Mutational analysis of a nanobody against ribosome-binding factor A

The target was ribosome-binding factor A from a candidate division Zixibacteria bacterium.

Target sequence: MKNFNRTDRVKAQMIRDISEYFDTELADKIKGMVTITYVKLSKDLRYASVYFSYLGEEVNRESVYSFMDRHKNNVRAYLGKVMKIRHIPEIIFKFDPSIEEGIRIEQLLHEINNDKRE

Starting nanobody, numbered sequentially along the chain: QVQLQESGGGLVQAGGSLRLSCAASGTILPIPLMGWYRQAPGKQREWVAGIKITGRAYYADFVKGRFTISRDNAKNTVFLQMNSLKPEDTAVYYCNRGGGPDYRSRDPWGKGTQVTVSS

Computed backbone of the complex, before any changes:
């Protein structure tokens, strides 16, 4: 039976809190919907790749990234208010890697290997 | 592979109603974000509505309360209830799950379902 560790709890909490931020603080500003699908933390926990899906009026990739990038520091500040961890990772927004299925497979393999090491 | 299949289109008179369905297959995991686009002949595809796994929904401004999006998470199916239909709602309606950059080209668009509203 796989047990959640601290890293998995941080990832899950980030998904919930970042999603809430977009649903409340940014709801009227984003012309569409954003959902956070998963989070990849760096080994030193200083950086978080936050993967998202978008459905909405904006069809230009760079415009969506620009919007997300403009708000990354506000997202990080929000997480500082609602999460009880010592350091909030730097945020890097990336589109959901459905086309990049290899990233998801690697993430699952890393989780399996980490479980075996413990 | 996730596959999306649209259905429920048809011919109706102005003021009528239709209910579109989008069934997802190829995964047992709930799809976090699903929604509808539409494309009239000679026009660009435009977003209509989206819904999260939580049931939270957003609509394009032109909908003005005429359409309601909903979902059945157990079946990975999304519905679009379209009321008070107007001739300008005539289009092929496409389902999509919002993938990545240029999401219209990353997840192949299905054939869609034709909605035709006559005056």
């Amino acid at each position: 039976m796989k047990n959640f560790n601290r890293t998995d709890r941080v990832k899950a909490q980030m998904i919930r809190d970042i999603s809430e931020y977009f649903d409340t603080e940014l709801a009227d500003k984003i012309k569409g919907m954003v959902t956070i699908t998963y989070v990849k933390l760096s080994k030193d926990l200083r950086y978080a790749s936050v993967y998202f899906s978008y459905l909405g009026e904006e069809v230009n990739r760079e415009s969506v990234y620009s919007f997300m990038d403009r708000h990354k520091n506000n997202v990080r500040a929000y997480l500082g208010k609602v999460m009880k961890i010592r350091h909030i990772p730097e945020i890097i927004f990336k589109f959901d890697p459905s086309i990049e299925e290899g990233i998801r497979i690697e993430q699952l393999l890393h989780e399996i290997n980490n479980d075996k090491r413990e | 592979q996730v596959q999306l299949q649209e259905s429920g289109g048809g011919l109706v008179q102005a003021g009528g109603s239709l209910r579109l369905s989008c069934a997802a297959s190829g995964t047992i995991l709930p799809i976090p974000l699903m929604g509808w686009y539409r494309q009239a002949p000679g026009k660009q595809r435009e977003w209509v509505a989206g819904i999260k796994i939580t049931g939270r929904a957003y609509y394009a401004d032109f909908v003005k309360g005429r359409f309601t999006i909903s979902r059945d998470n157990a079946k990975n199916t999304v519905f679009l209830q379209m009321n008070s239909l107007k001739p300008e709602d005539t289009a092929v309606y496409y389902c999509n799950r919002g993938g990545g950059p240029d999401y219209r080209s990353r997840d192949p668009w299905g054939k869609g379902t034709q909605v035709t509203v006559s005056s």

All structures were computer models, and every effect on binding was predicted from them rather than measured.

1. With G98I, predicted binding held roughly steady relative to the starting design, which remained the reference. Gly98, in the binder's CDR3, had formed a backbone hydrogen bond to target Ser53. The mutant adopted a different pose, in which the isoleucine only grazed target Ile99 and Ile103, so the added hydrophobic bulk found little to pack against.

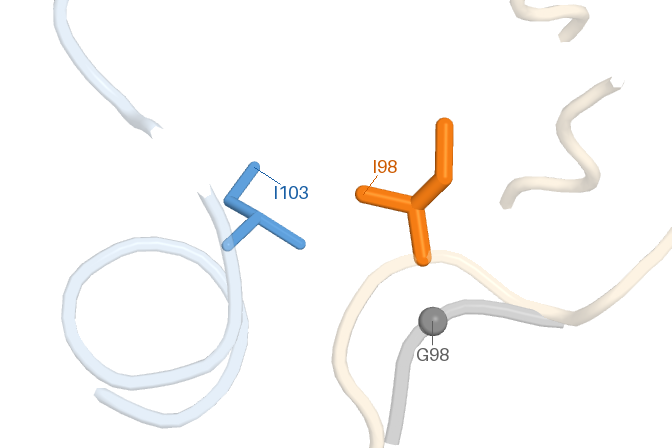
G98I near target Ile103, with the old binder laid onto the new pose and the old side chain in gray, the new one in orange and the target in blue. The close-ups each come from a single predicted structure, whose polar contacts are dashed; the text follows the consensus of the predictions, so the two can differ.

2. Binding was examined for P32I/R106I, and the predicted result was a loss relative to the reference. The binder's Pro32 (CDR1) had lightly touched target Thr35, and its Arg106 (CDR3) had brushed target Pro97, Ser98 and Ile99. The mutant could not be placed reliably and was dropped. Such faint contacts did not explain the loss or identify the mutation responsible.

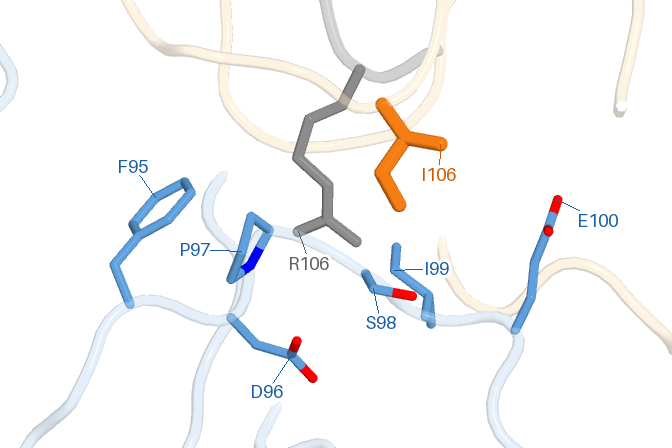
R106I beside the target segment from Phe95 to Glu100.

3. Once L33M/R104P was in the sequence, predicted affinity was far lower, and the reference was kept. The binder's Leu33 (CDR1) had packed on a strand surface formed by target Met33, Thr35, Ser53, Tyr54 and Leu55, whereas its Arg104 (CDR3) had only grazed target Val59. No dependable pose emerged. Unbranched methionine may have fitted that surface poorly, or proline may have distorted CDR3.

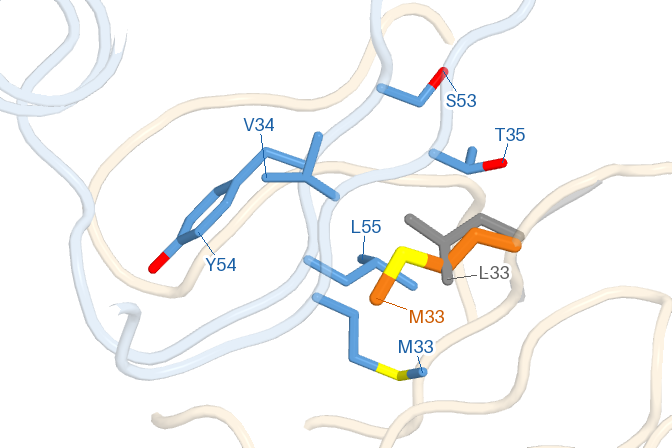
L33M laid onto the earlier design's pose, with target Met33 to Thr35 and Ser53 to Leu55.

4. With G100I/D102Y, predicted binding improved, and this mutant became the reference. Both CDR3 positions had previously made only glancing contacts. In a shifted pose, the binder's Ile100 packed on target Tyr54, Val59, Arg61 and Phe95 and formed a backbone hydrogen bond to Arg61, while its Tyr102 lay against the same arginine. Covering this largely hydrophobic patch plausibly helped, although neither mutation was tested alone.

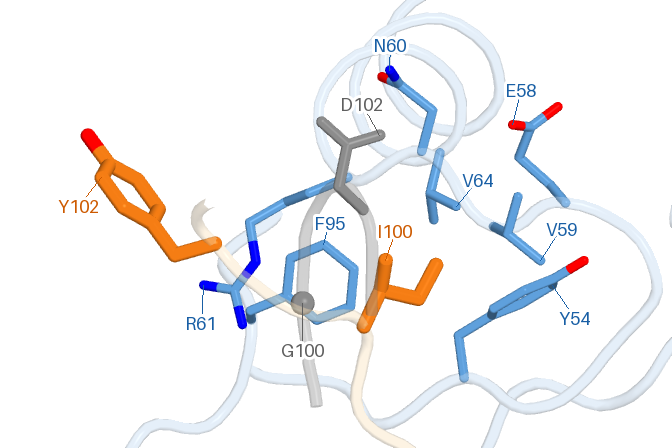
G100I/D102Y near target Tyr54, Val59, Arg61 and Phe95, with the old binder laid onto the new pose.

5. For K52N, the predicted result was a loss, and the reference stood. Lys52, in the binder's CDR2, had formed a salt bridge with target Asp23, hydrogen-bonded to the backbone of target Val34 and packed on target Met33. The pose shifted, and asparagine retained only the Met33 contact. A short, neutral side chain apparently could not replace a long, charged one that linked the target's helix and strand.

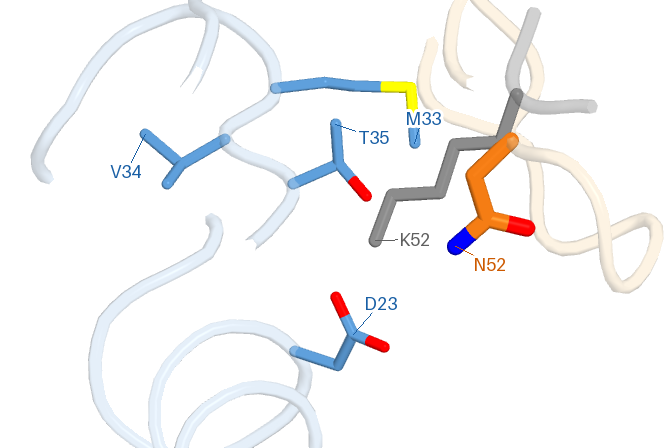
K52N with target Asp23, Met33, Val34 and Thr35.

6. Once R56M was introduced, predicted affinity fell sharply, and the mutation was discarded. The binder's Arg56 (CDR2) had also engaged target Asp23, through a salt bridge, packing and a hydrogen bond to its backbone. The mutant had no reliable pose. Methionine offered length but neither charge nor a side-chain hydrogen-bond donor, suggesting that this acidic site needed a polar, positive partner.

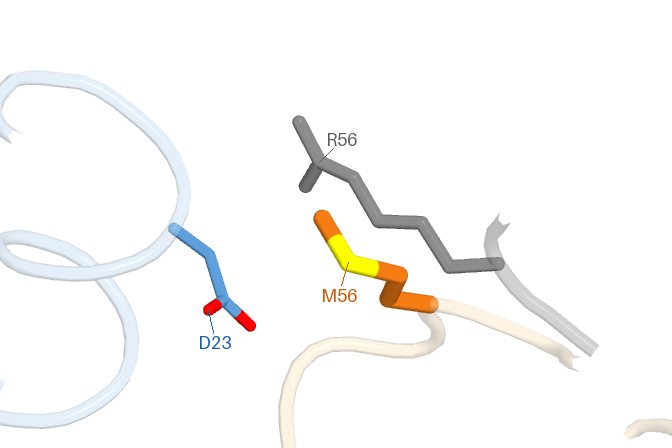
R56M with target Asp23.

7. With Y58K, predicted binding improved greatly, giving a new reference. The binder's Tyr58 (CDR2) had hydrogen-bonded to the backbone of target Ala27 and packed on target Gly32 and Met33. Lysine hydrogen-bonded to the backbone at target Ala27, Ile30 and Gly32 and packed on Ala27 and Met33. The pose shifted, adding a salt bridge from binder Arg56 to target Glu20, though it also brought binder Glu46 near the like-charged target Glu57. A flexible, positive side chain probably suited the backbone carbonyls here better than a rigid ring.

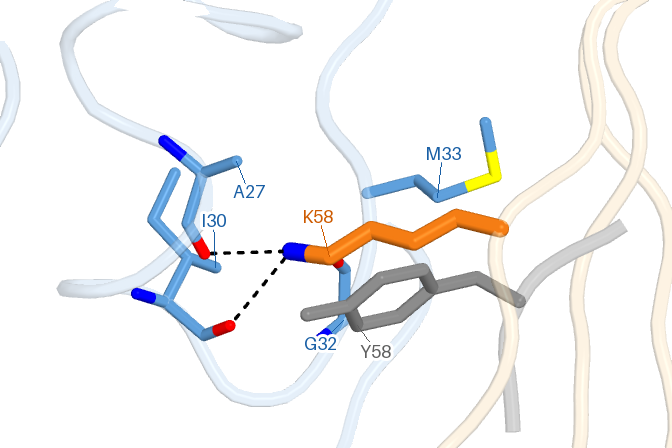
Y58K with target Ala27, Ile30, Gly32 and Met33.

8. Binding of K52T/R97F was examined, and the prediction was a large loss, leaving the reference unchanged. Threonine at binder position 52 gave up the bonds to target Asp23 and Val34 and only brushed target Met33 and Thr35. In CDR3, Arg97 had packed on target Ile99 and formed a salt bridge with target Glu100, whereas phenylalanine merely grazed target Leu55 and Ile99. The result agreed with K52N, but the cost of R97F could not be separated.

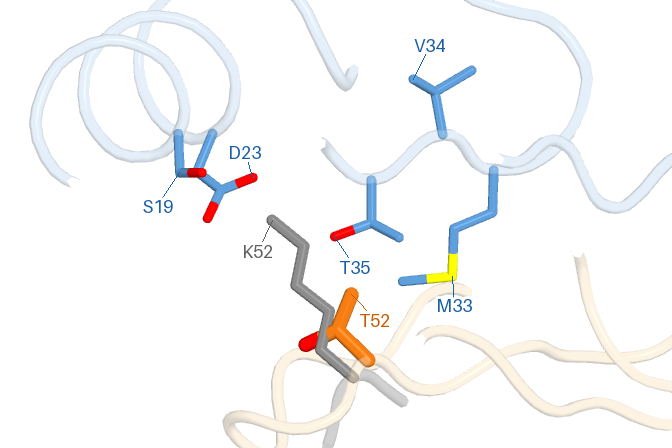
K52T with target Ser19, Asp23 and Met33 to Thr35.

9. Once L29M/K58Y was in place, predicted affinity was much lower, and the reference was retained. The binder's Leu29 (CDR1) had lightly touched target Ser98, Gly102 and Glu106, and methionine made no lasting contact. In a shifted pose, the restored Tyr58 packed on target Met33 but lacked the lysine's hydrogen bonds. Given the earlier predicted gain from Y58K alone, the reversal probably explained much of the loss.

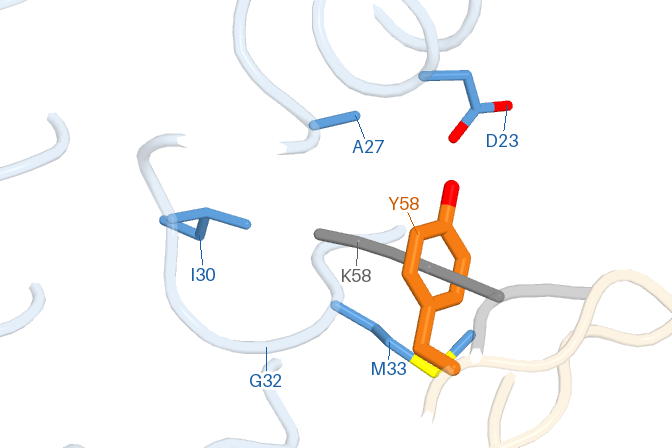
K58Y with target Asp23, Ala27, Ile30, Gly32 and Met33.

10. With A57I/Y103Q, predicted binding was essentially unchanged, and neither mutation was kept. Binder position 57 (CDR2) only skimmed target Met33 as either alanine or isoleucine. Binder Tyr103 (CDR3) had made no consistent contact, and glutamine just reached target Arg61. Both positions appeared too peripheral for these changes to matter.

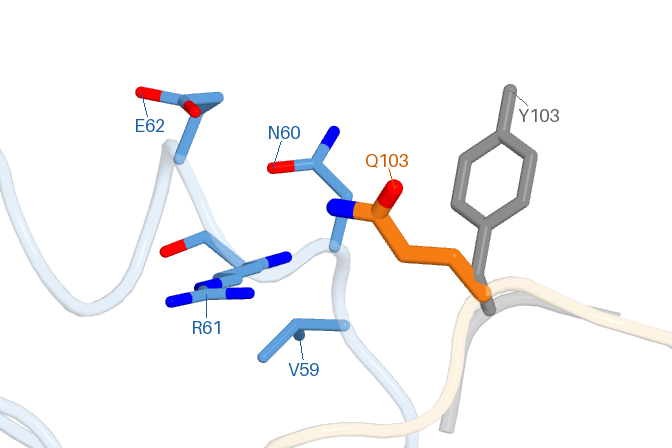
Y103Q near target Val59, Asn60, Arg61 and Glu62.

11. For G50D, the predicted result was a large loss, and the reference stood. The binder's Gly50 (CDR2) had sat in light contact with target Met33 and Leu55, and the mutant could not be docked with confidence. Aspartate probably crowded this space and placed a charge against hydrophobic side chains. A residue with little contact could thus still be hard to replace.

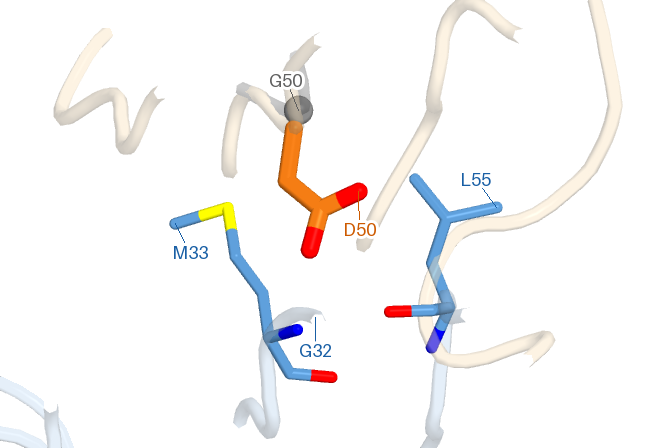
G50D laid onto the earlier design's pose, with target Gly32, Met33 and Leu55.

12. Once G99V was in the sequence, predicted affinity was about the same, and glycine was retained. The backbone of binder Gly99 (CDR3) had hydrogen-bonded to target Ser53 and to the backbone of target Tyr54. Valine lost these bonds but packed on target Ile99, while binder Asn96 gained packing on target Leu55. The gains and losses appeared to cancel.

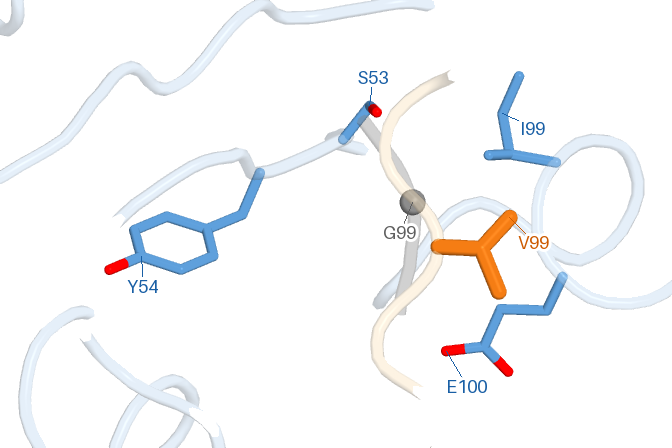
G99V with target Ser53, Tyr54, Ile99 and Glu100.

13. With I28V, predicted binding held steady, and the reference did not change. The binder's Ile28 (CDR1) had packed on target Glu106, whereas the shorter valine made no persistent contact. This contact between a hydrophobic and a charged side chain seemed to contribute little.

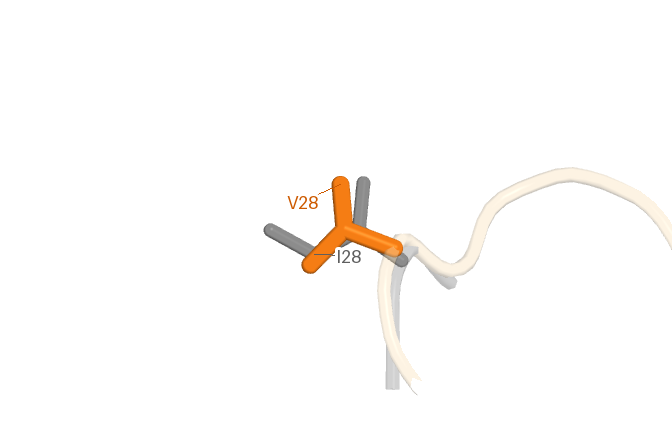
I28V with the old binder laid onto the new pose and no target residue near enough to be drawn.

14. Binding was examined for L33I/K58R, and the predicted result was a gain, making it the reference. The binder's Ile33 kept the leucine's packing on target Met33, Thr35, Tyr54 and Leu55 and added Val34 and Ser53. Its Arg58 still packed on target Ala27 and Met33 but lacked the lysine's hydrogen bonds, so those bonds were apparently dispensable. Binder Leu29 also settled onto target Ser98, Gly102 and Ile103. Fuller packing may have produced the gain, but neither mutation could be credited alone.

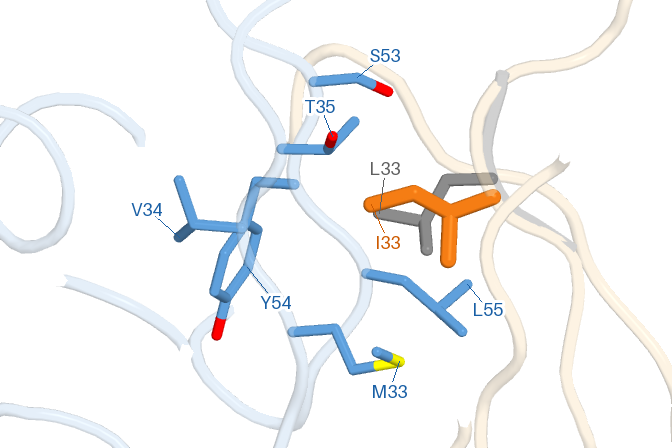
L33I with target Met33 to Thr35 and Ser53 to Leu55.

15. Once L29P/I51F was introduced, predicted affinity dropped steeply, and the mutant was set aside. The binder's Leu29 had packed on target Ser98, Gly102, Ile103 and Arg104, and proline held none of these contacts. Position 51 (CDR2) only grazed target Met33 before and after. The pose shifted, and binder Pro32 and Ile33 also lost packing. Proline may have reshaped CDR1, although an effect of the bulkier Phe51 was not excluded.

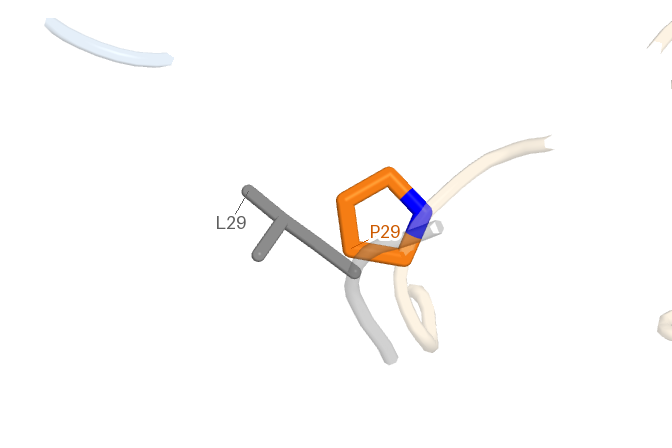
L29P with the old binder laid onto the new pose and no target residue within drawing range.

16. With I33V, predicted binding weakened, and isoleucine was kept. Valine at binder position 33 still packed on target Thr35 and Leu55 but no longer on Met33, Val34, Ser53 or Tyr54. Binder Leu29 also lost packing on target Ser98, Gly102 and Ile103. Because valine shares isoleucine's branching but is one carbon smaller, the site appeared to need reach as well as shape.

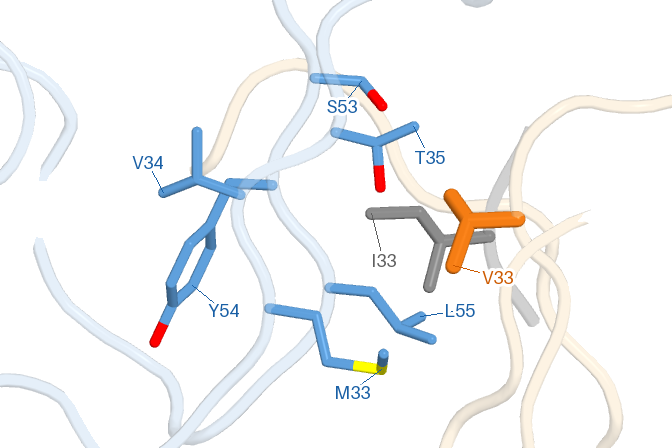
I33V with target Met33 to Thr35 and Ser53 to Leu55.

The best design overall was mutant 14, which carried L33I/Y58R/G100I/D102Y relative to the start. It had a confidently modelled interface and was predicted to bind far better than the starting nanobody.

Final sequence: QVQLQESGGGLVQAGGSLRLSCAASGTILPIPIMGWYRQAPGKQREWVAGIKITGRARYADFVKGRFTISRDNAKNTVFLQMNSLKPEDTAVYYCNRGGIPYYRSRDPWGKGTQVTVSS

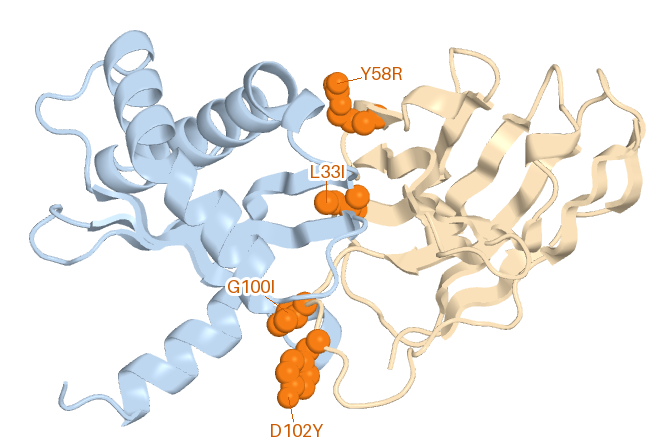
The whole final complex, with the target in pale blue, the binder in pale orange and the side chains that differ from the start as orange spheres.

The predictions favored long, positive side chains in the binder's CDR2: Lys52 and Arg56 facing target Asp23, with Arg56 also reaching Glu20, and lysine or arginine at position 58 beside target Ala27 and Met33. They also favored hydrophobic packing, with binder Ile33 on the strands around target Met33 and Leu55, and binder Ile100, introduced with Tyr102, near target Arg61 and Phe95. Binder Leu29 against target Ser98 and Ile103, and binder Arg97 paired with target Glu100, appeared worth preserving, although they were changed only in double mutants. The framework residues Tyr37 and Trp47 contacted the target around Gly56 and Glu57 but were never varied.

The predictions argued against neutral replacements at binder positions 52 and 56, tyrosine at 58, valine at 33 and aspartate in place of Gly50. Methionine at 33 and proline at 29 or 104 were also suspect, though each was tested only alongside another mutation.